# Side-chain swaps in a minibinder against a Halomicrobium acetyltransferase

The target was an acetyltransferase of the GNAT family from Halomicrobium. The binding site lay across several of its strands, bordered by loops and helices, and an 81-residue minibinder met it chiefly through its third and fourth helices.

Target sequence: MVTVRPAEHGDVPAIQRVARETWHAAYDAVLGPEAVDATVEEWYADSVVADGVTNDATAYLVAVDDGVVGYAFGGQIEADLASLSAIYVQPDRWGAGIGHRLFVALTDRLRERGRERLQIRVLAANDRARTFYERHGATLVDRQQITLADVPVDEVTYERPL

Starting binder: MLERIRRILANPTFARDIARLFREEGASPEDVKLVVRHLFARVRAKGKSKLKYEPAIYQFVDAAQKGDYDRLERVLRKFEN

Modelled complex:
């Protein structure tokens, strides 16, 4: 049975493992596996993940089923607006509703904190994530270019009500 | 006050001056929003880790709302080069 709970410092290694697996599954074709490895090493460094997990301003959740199988986090960026920073599920557990459970738990936390709208930014090429957000009521509102691992890539912004 | 914020943000070292301004004048939701937009733009333009810096943005918003201007300055310094 999958449960969703706030992340704890002890979850850091498991979050890092899930991140590495999901980034390779999602972004190898866009960035190449070497750039994915470098990005994950930097973006999910020990101190980065630990700071996020212990940060009271961040809503940071894990999905647990005999170990951590997914995570999500977000927080406030304007008076009524929240951001979803990340939501990832271990690739061999995709299709089992775990992403939905993380999304609902995170949006419930953000709504309870008084947010009315949610903004989600995702790489334009990440079709799985885009389909997921659209199915959860998010609407495309913007497109922009970002730099990721020194590679220019397109990013899209979605919004939905909370 | 928004024009004062824009002038300070044009400098590469803005954290101390924003914190001082917010301490002296308070920070409205629109003031906070302007700074947040600047922080996102810096992260995007420099290819920085959004997963590292978005939690820092959450901390900035929280510090501004609580009037914790020492923490606000420390958090903003993370965005200076």
């Amino acid at each position: 049975m999958v449960t969703v709970r706030p992340a704890e410092h002890g979850d850091v290694p498991a979050i890092q493992r899930v991140a590495r697996e999901t980034w390779h599954a999602a972004y190898d074709a866009v960035l190449g596996p070497e750039a994915v490895d470098a990005t994950v090493e930097e973006w999910y460094a020990d101190s980065v993940v630990a700071d996020g997990v212990t940060n009271d301003a961040t809503a940071y959740l894990v999905a647990v089923d005999d170990g951590v199988v997914g995570y999500a986090f977000g927080g406030q960026i304007e008076a009524d607006l929240a951001s979803l920073s990340a939501i990832y599920v271990q690739p061999d557990r995709w299709g089992a509703g775990i992403g939905h459970r993380l999304f609902v738990a995170l949006t419930d936390r953000l709504r309870e904190r008084g947010r009315e709208r949610l903004q989600i930014r995702v790489l334009a090429a990440n079709d799985r994530a885009r389909t997921f957000y659209e199915r959860h009521g998010a609407t495309l509102v913007d497109r922009q270019q970002i730099t990721l691992a020194d590679v220019p890539v397109d990013e899209v912004t979605y919004e939905r009500p909370l | 006050m928004l024009e004062r914020i824009r002038r300070i943000l044009a400098n590469p070292t803005f954290a101390r001056d924003i914190a001082r301004l917010f301490r002296e004048e308070g920070a409205s939701p629109e003031d906070v929003k302007l700074v947040v937009r600047h922080l996102f733009a810096r992260v995007r333009a420099k290819g920085k880790s959004k997963l590292k810096y978005e939690p820092a943005i959450y901390q900035f918003v929280d510090a501004a709302q609580k009037g914790d201007y020492d923490r606000l300055e420390r958090v903003l310094r993370k965005f200076e080069n």

All structures were computed, and every change in binding reflects a model's assessment of the interface rather than a measurement. Each step modified the incumbent, the best design up to that point, and was compared with it. All swaps were in the binder.

## Helices 3 and 4 against the target's strands

In the starting binder, Val36Leu + Arg37Thr + Val61Asp greatly reduced predicted binding. The variant could not be docked reliably. Val36 and Arg37 had made little contact, whereas Val61 had rested on the target's Gln76 and Ile77. A carboxylate in that partly nonpolar spot may have been costly, although the swaps were not tested separately.

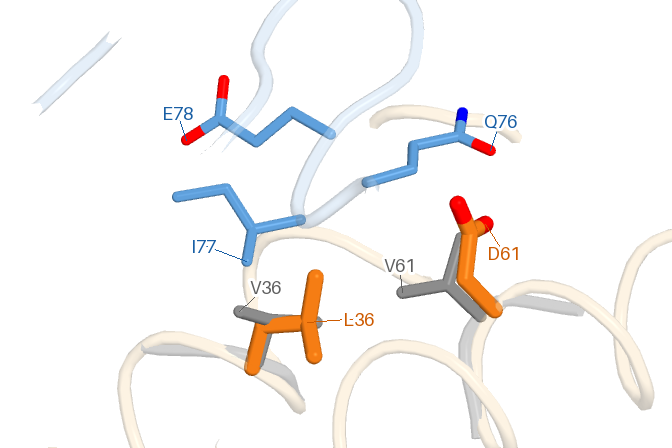
Val61Asp and Val36Leu overlaid on the earlier pose near target Gln76, Ile77 and Glu78, with old side chains gray, new ones orange and target residues blue. Throughout, dashed lines are the polar contacts of just the one model drawn; only those that persist from model to model count as bonds in the text.

The Tyr58Phe variant was predicted to bind about as well as the incumbent, which was retained. The ring still lay against the target's Ala57, Thr58, Ser83 and the stretch from Gly74 to Ile77. Hydrogen bonds to target Ser83 and Ser85 disappeared with the hydroxyl, suggesting that packing mattered more here.

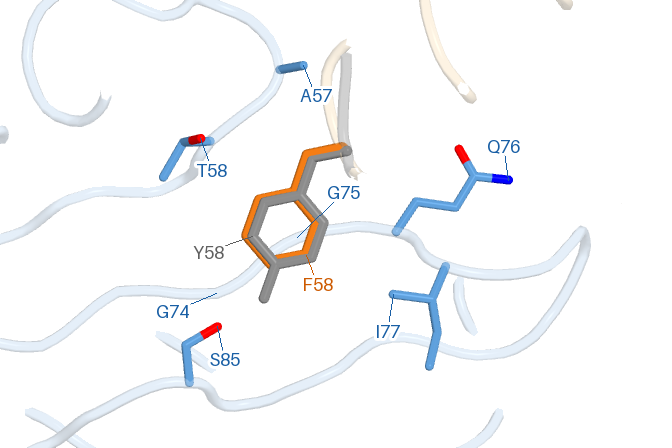
Tyr58Phe beside target Ala57, Thr58, Gly74 to Ile77 and Ser85.

With Lys33Arg + Arg44Pro + Asp62Asn, computed affinity fell sharply. The new residues at 33 and 62 preserved the old contacts, but Pro44 lost the salt bridge to target Glu155 and the packing on Gln144. Proline also lacks the backbone hydrogen that a helix needs, making it a plausible, though unisolated, cause.

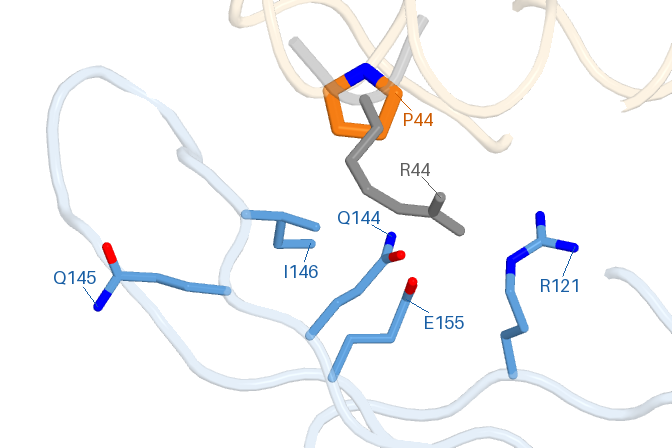
Arg44Pro near target Arg121, Gln144, Ile146 and Glu155.

Lys52Phe + Glu54Gln + Pro55Ser was modelled as probably far looser than the incumbent. Phe52 touched the target's Val48 as lysine had, and Ser55 traded packing on Phe73 for polar contacts. Neutral Gln54 kept a hydrogen bond to target Ser85 but lost both the bond to Ser83 and the salt bridge to Arg121, which may have contributed.

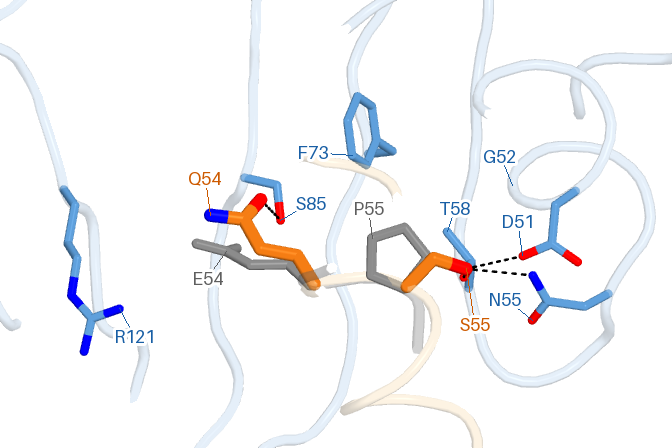
Pro55Ser and Glu54Gln among target Asp51, Asn55, Thr58, Phe73, Ser85 and Arg121.

For predicted binding, Glu54Trp was strongly detrimental. The indole lay against target Ser85 and Arg121 without replacing the glutamate's polar bonds, and the binder's neighbouring Pro55 lost its contacts with Asn55 and Phe73. Bulk appeared to be a poor substitute for charge in this polar patch.

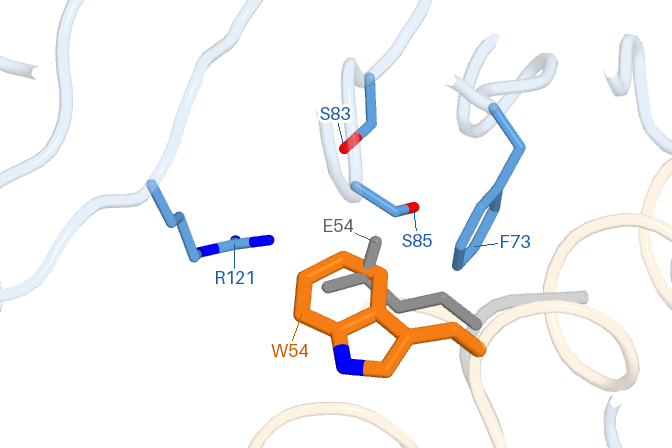
Glu54Trp beside target Phe73, Ser83, Ser85 and Arg121.

## Around the target's Arg121 and Ile77

Phe40Tyr + Lys50Leu + Tyr58Phe boosted predicted binding, and the variant became the incumbent. Tyr40, in helix 3, stayed on target Ile77, and Phe58 kept the ring's packing. At the start of helix 4, Leu50 gave up the lysine's salt bridge to target Glu155 and packed on Arg121. Removing a positive charge near that arginine may have helped. Tyr58Phe had been neutral alone, which pointed to the other swaps without distinguishing between them.

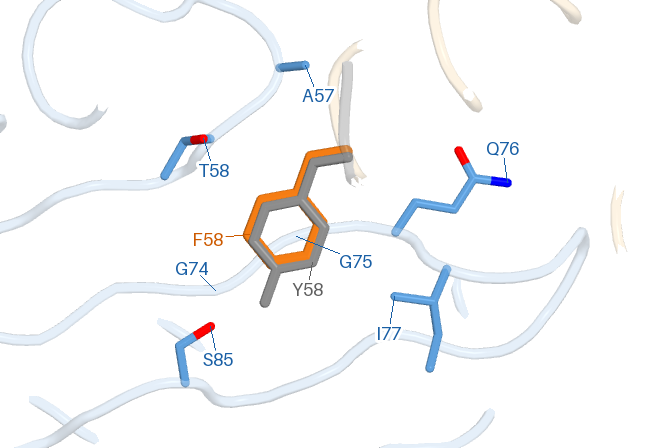
Tyr58Phe against target Ala57, Thr58, Gly74 to Ile77 and Ser85.

The Glu54Tyr variant was predicted to be a worse binder than this incumbent. Tyrosine packed broadly and hydrogen-bonded to target Gln119 and Arg121, but the salt bridge and serine hydrogen bonds were gone, and the binder's Tyr40 came off Ile77. The added contacts apparently did not compensate for the carboxylate.

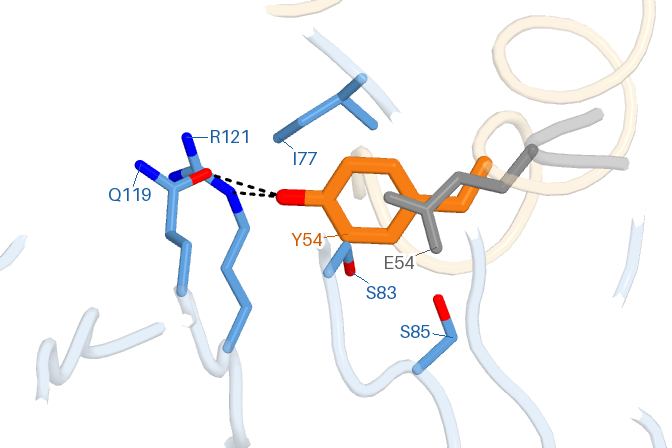
Glu54Tyr among target Ile77, Ser83, Ser85, Gln119 and Arg121.

When the binder carried Lys33Ile + Leu51Gln + Phe58Leu, its modelled affinity dropped steeply. Ile33 remained on target Glu78, while Gln51 formed hydrogen bonds but left the aromatic Tyr44 and Phe73. Leu58 covered much less of the target's strand than the ring had, and the binder's Val61 slipped off Gln76 and Ile77. Diminished nonpolar packing was a likely explanation, though no single swap could be blamed.

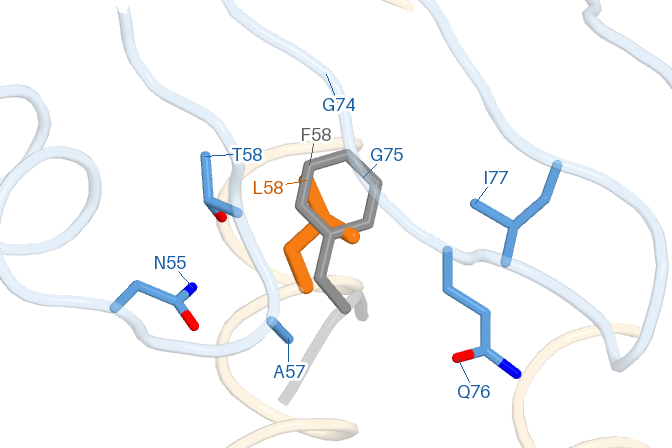
Phe58Leu near target Asn55, Ala57, Thr58 and Gly74 to Ile77.

Glu54Lys was predicted to bind far more loosely than the incumbent. Lysine still hydrogen-bonded to target Ser83 and Ser85, but it reversed the charge that had paired with Arg121. Since every replacement at 54 lost that salt bridge and fared worse, the negative charge seemed to be the important feature.

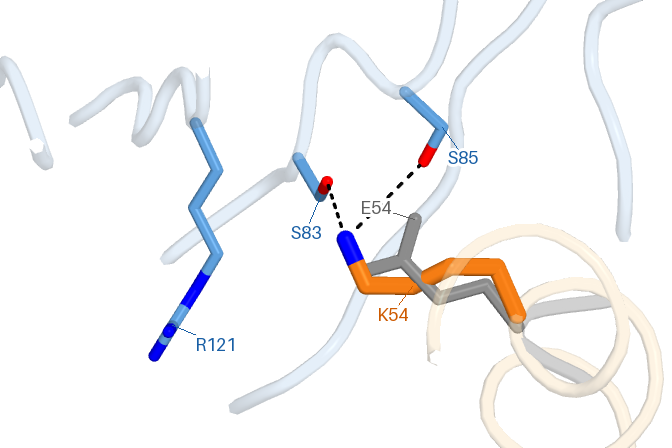
Glu54Lys beside target Ser83, Ser85 and Arg121.

## Along helix 4 and its preceding loop

Leu51Arg + Pro55Asp + Phe58Met was severely detrimental to computed binding. No dependable pose emerged, so the new contacts were unknown. The swaps put a charge where Leu51 had met the target's Trp43, Tyr44 and Phe73, added another near its Asn55, and removed the ring at 58. Any of these could have unseated the helix.

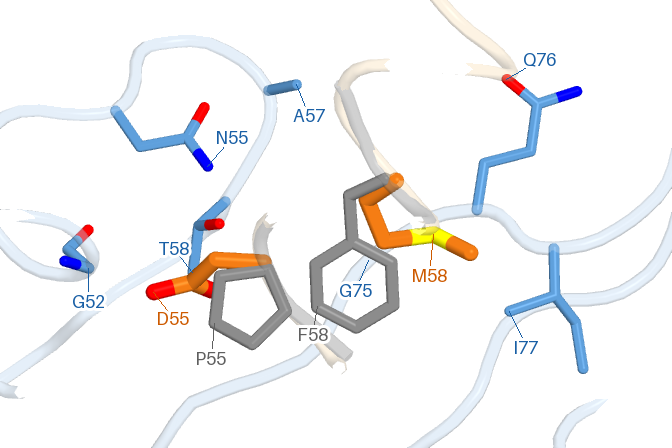
Phe58Met and Pro55Asp overlaid on the earlier pose near target Asn55, Thr58, Gly75 and Ile77.

Gln65Asn improved predicted binding and was carried forward into a new incumbent. Asparagine, shorter by one methylene, kept the hydrogen bond to target Gln76, while the binder's Gln59 ceased packing on Asn55. A less flexible side chain may cost less to hold in place, but the contacts did not explain the gain.

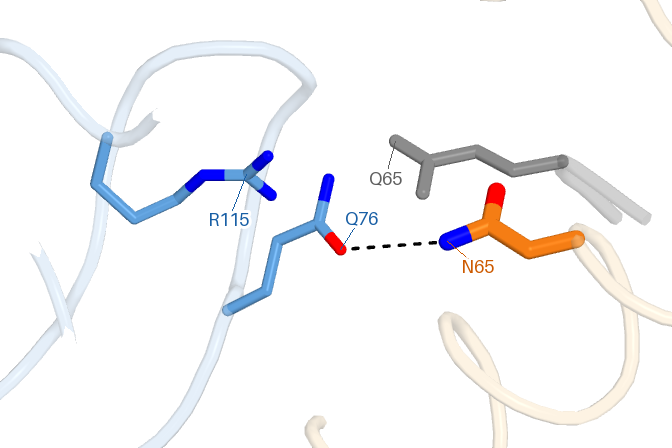
Gln65Asn near target Gln76 and Arg115.

The Ser49Gln variant was expected to bind less well than the incumbent. In the loop before helix 4, serine had touched target Trp43 and hydrogen-bonded to Glu155. Glutamine reached Leu148 but lost that bond, and the binder's Tyr40 and Arg44 lost polar contacts with Arg121, Asp142 and Gln144. Although Arg44 paired with Glu155 instead, the longer side chain seemed to unsettle the local network.

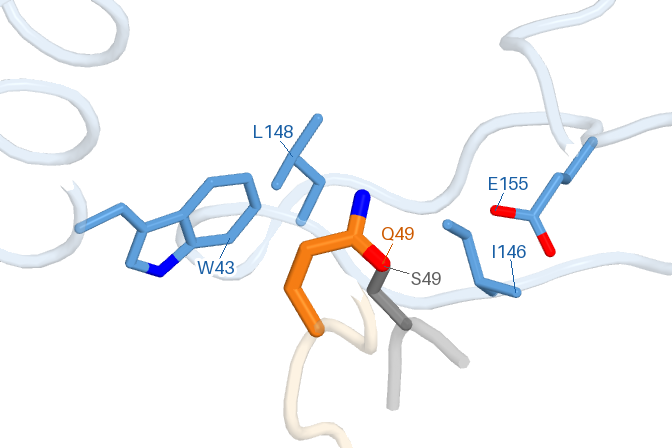
Ser49Gln among target Trp43, Ile146, Leu148 and Glu155.

Under Pro29Arg + Phe58Met + Lys66Ala, predicted affinity fell a long way. The model could not settle on a bound arrangement. Pro29 had only grazed target Ala79, but Phe58 had packed extensively and Lys66 had formed a salt bridge with target Asp56. Either loss could have mattered, and methionine at 58 was never examined alone.

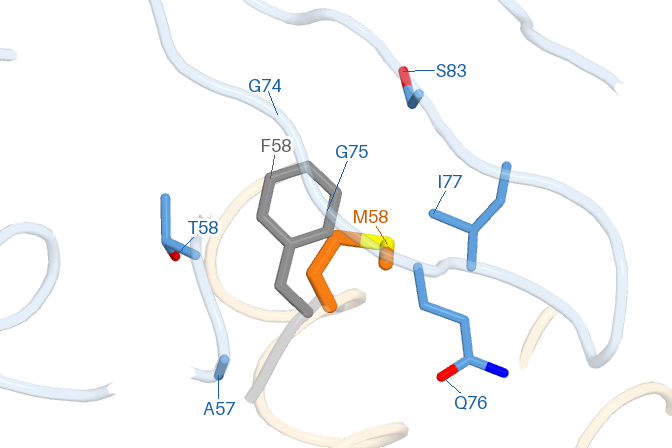
Phe58Met overlaid on the earlier pose beside target Ala57, Thr58, Gly74 to Ile77 and Ser83.

Leu50Tyr was computed to be probably looser than the incumbent. Tyrosine still packed on target Arg121 and gained a hydrogen bond to Gln144, but the backbone hydrogen bond from position 50 to Glu155 was lost. The larger ring may have drawn the start of the helix away from that partner.

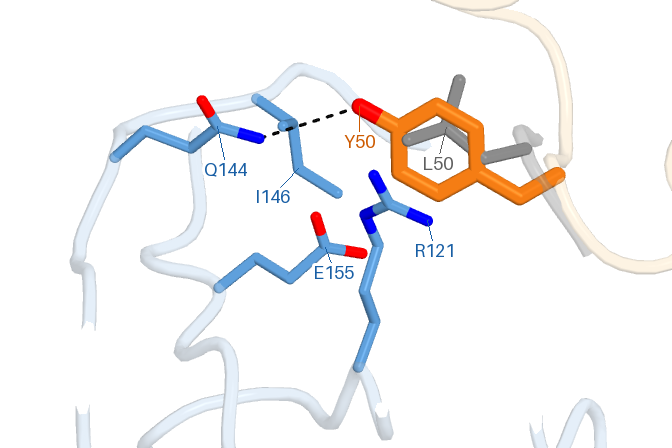
Leu50Tyr, with the old binder overlaid on the new pose, near target Arg121, Gln144, Ile146 and Glu155.

## Contacts near the target's Trp43 and Arg121

For modelled binding, Lys52Gln was essentially neutral, and it was not adopted. Lysine had lain against the target's helical residues Glu42 and Trp43, and glutamine hydrogen-bonded to both while still packing on the tryptophan. A long polar side chain seemed sufficient, with or without charge.

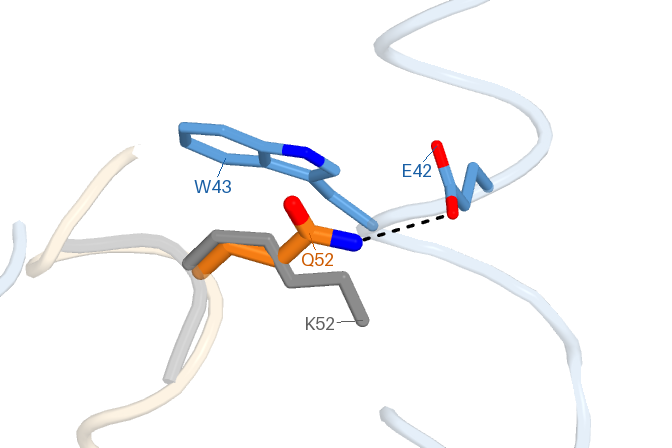
Lys52Gln beside target Glu42 and Trp43.

Tyr40Asp left predicted binding about the same, so tyrosine stayed. The tyrosine had packed on target Ile77 and Arg121 and hydrogen-bonded to the latter. Aspartate exchanged these contacts for a salt bridge with Arg121, apparently an even trade.

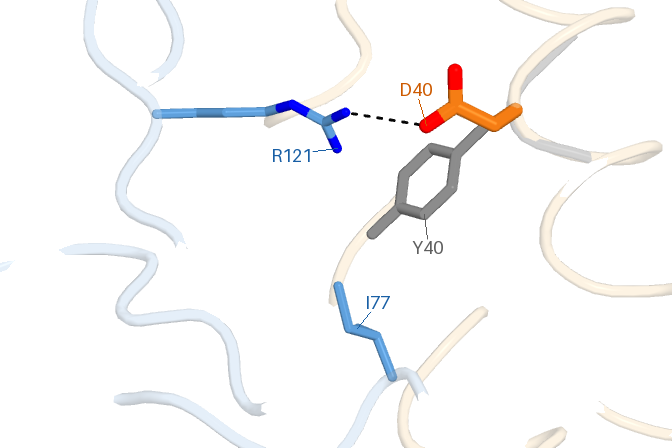
Tyr40Asp beside target Ile77 and Arg121.

The Lys48Glu + Ser49Asp + Asp62Met variant was predicted to be a much worse binder than the incumbent. Glu48 approached target Glu42, and Asp49 sat near Glu155 without the serine's hydrogen bond. Met62 removed a like-charge pairing with target Asp56, but repulsion at the loop plausibly outweighed any relief. The binder's Tyr40 also lost contact with Arg121.

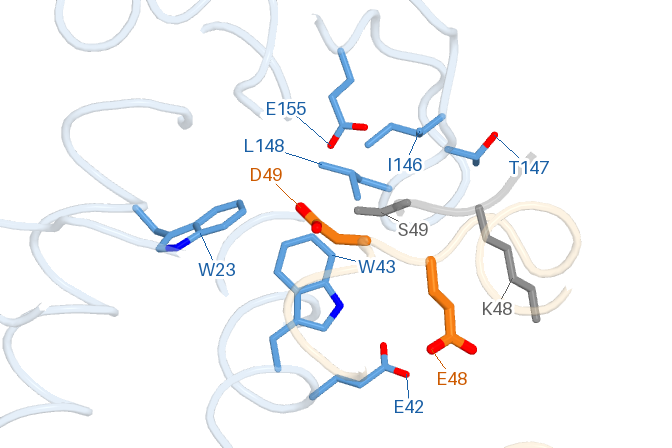
Ser49Asp and Lys48Glu among target Glu42, Trp43, Ile146, Leu148 and Glu155.

With Leu51Phe + Asp62Glu + Lys66Glu, expected affinity declined steeply. Phe51 reached the target's Tyr44, Phe73 and Ala86 but lost leucine's packing on Arg121 and its backbone hydrogen bond to Glu155. Glu62 stayed on target Ala57, while Glu66 forfeited the salt bridge to Asp56. Both the larger side chain and the charge reversal may have contributed.

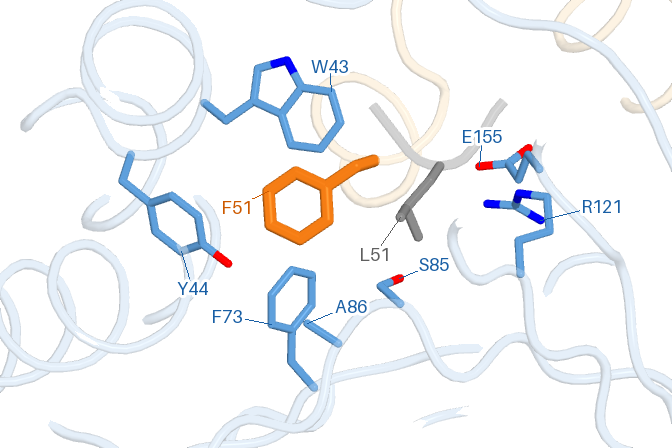
Leu51Phe among target Trp43, Tyr44, Phe73, Ser85, Arg121 and Glu155.

## The interface as a whole

The best design carried Phe40Tyr + Lys50Leu + Tyr58Phe + Gln65Asn. It was predicted to bind far better than the starting binder, with a confidently modelled interface.

Final binder: MLERIRRILANPTFARDIARLFREEGASPEDVKLVVRHLYARVRAKGKSLLKYEPAIFQFVDAANKGDYDRLERVLRKFEN

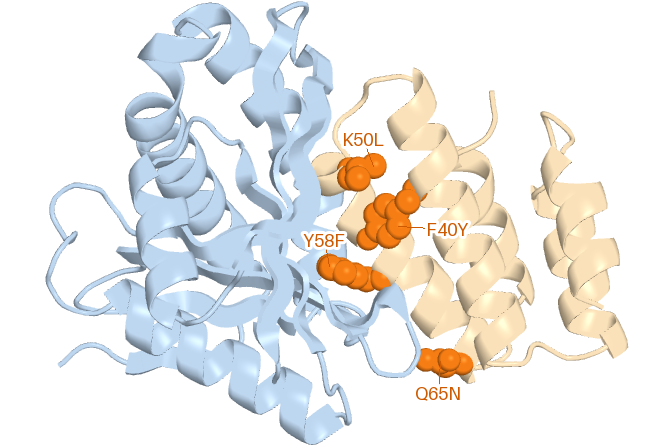
The final complex, with the target pale blue, the binder pale orange and side chains that differ from the start as orange spheres.

The predictions most clearly favored glutamate at binder position 54, paired with the target's Arg121 and hydrogen-bonded to Ser83 and Ser85. They also favored a small hydroxyl side chain at 49 and leucine over tyrosine at 50, both engaging target Glu155, and asparagine over glutamine at 65, facing Gln76. Position 58 accepted either phenylalanine or tyrosine against the target's Gly74 to Ile77 strand. There was also latitude at 40, where tyrosine or aspartate could engage Arg121, and at 52, where lysine or glutamine served.

Evidence from combined swaps, and therefore less certain, supported an aromatic ring at 58, leucine at 51 against target Trp43, valine at 61 against Ile77, and positive charges at 44 and 66 opposite acidic target residues. The predictions disfavored aromatic or positive side chains at 54 and a longer one at 49. More tentatively, they argued against acidic residues in the loop facing target Glu42 and Glu155, proline at 44 in helix 3, and charges on the nonpolar face of helix 4.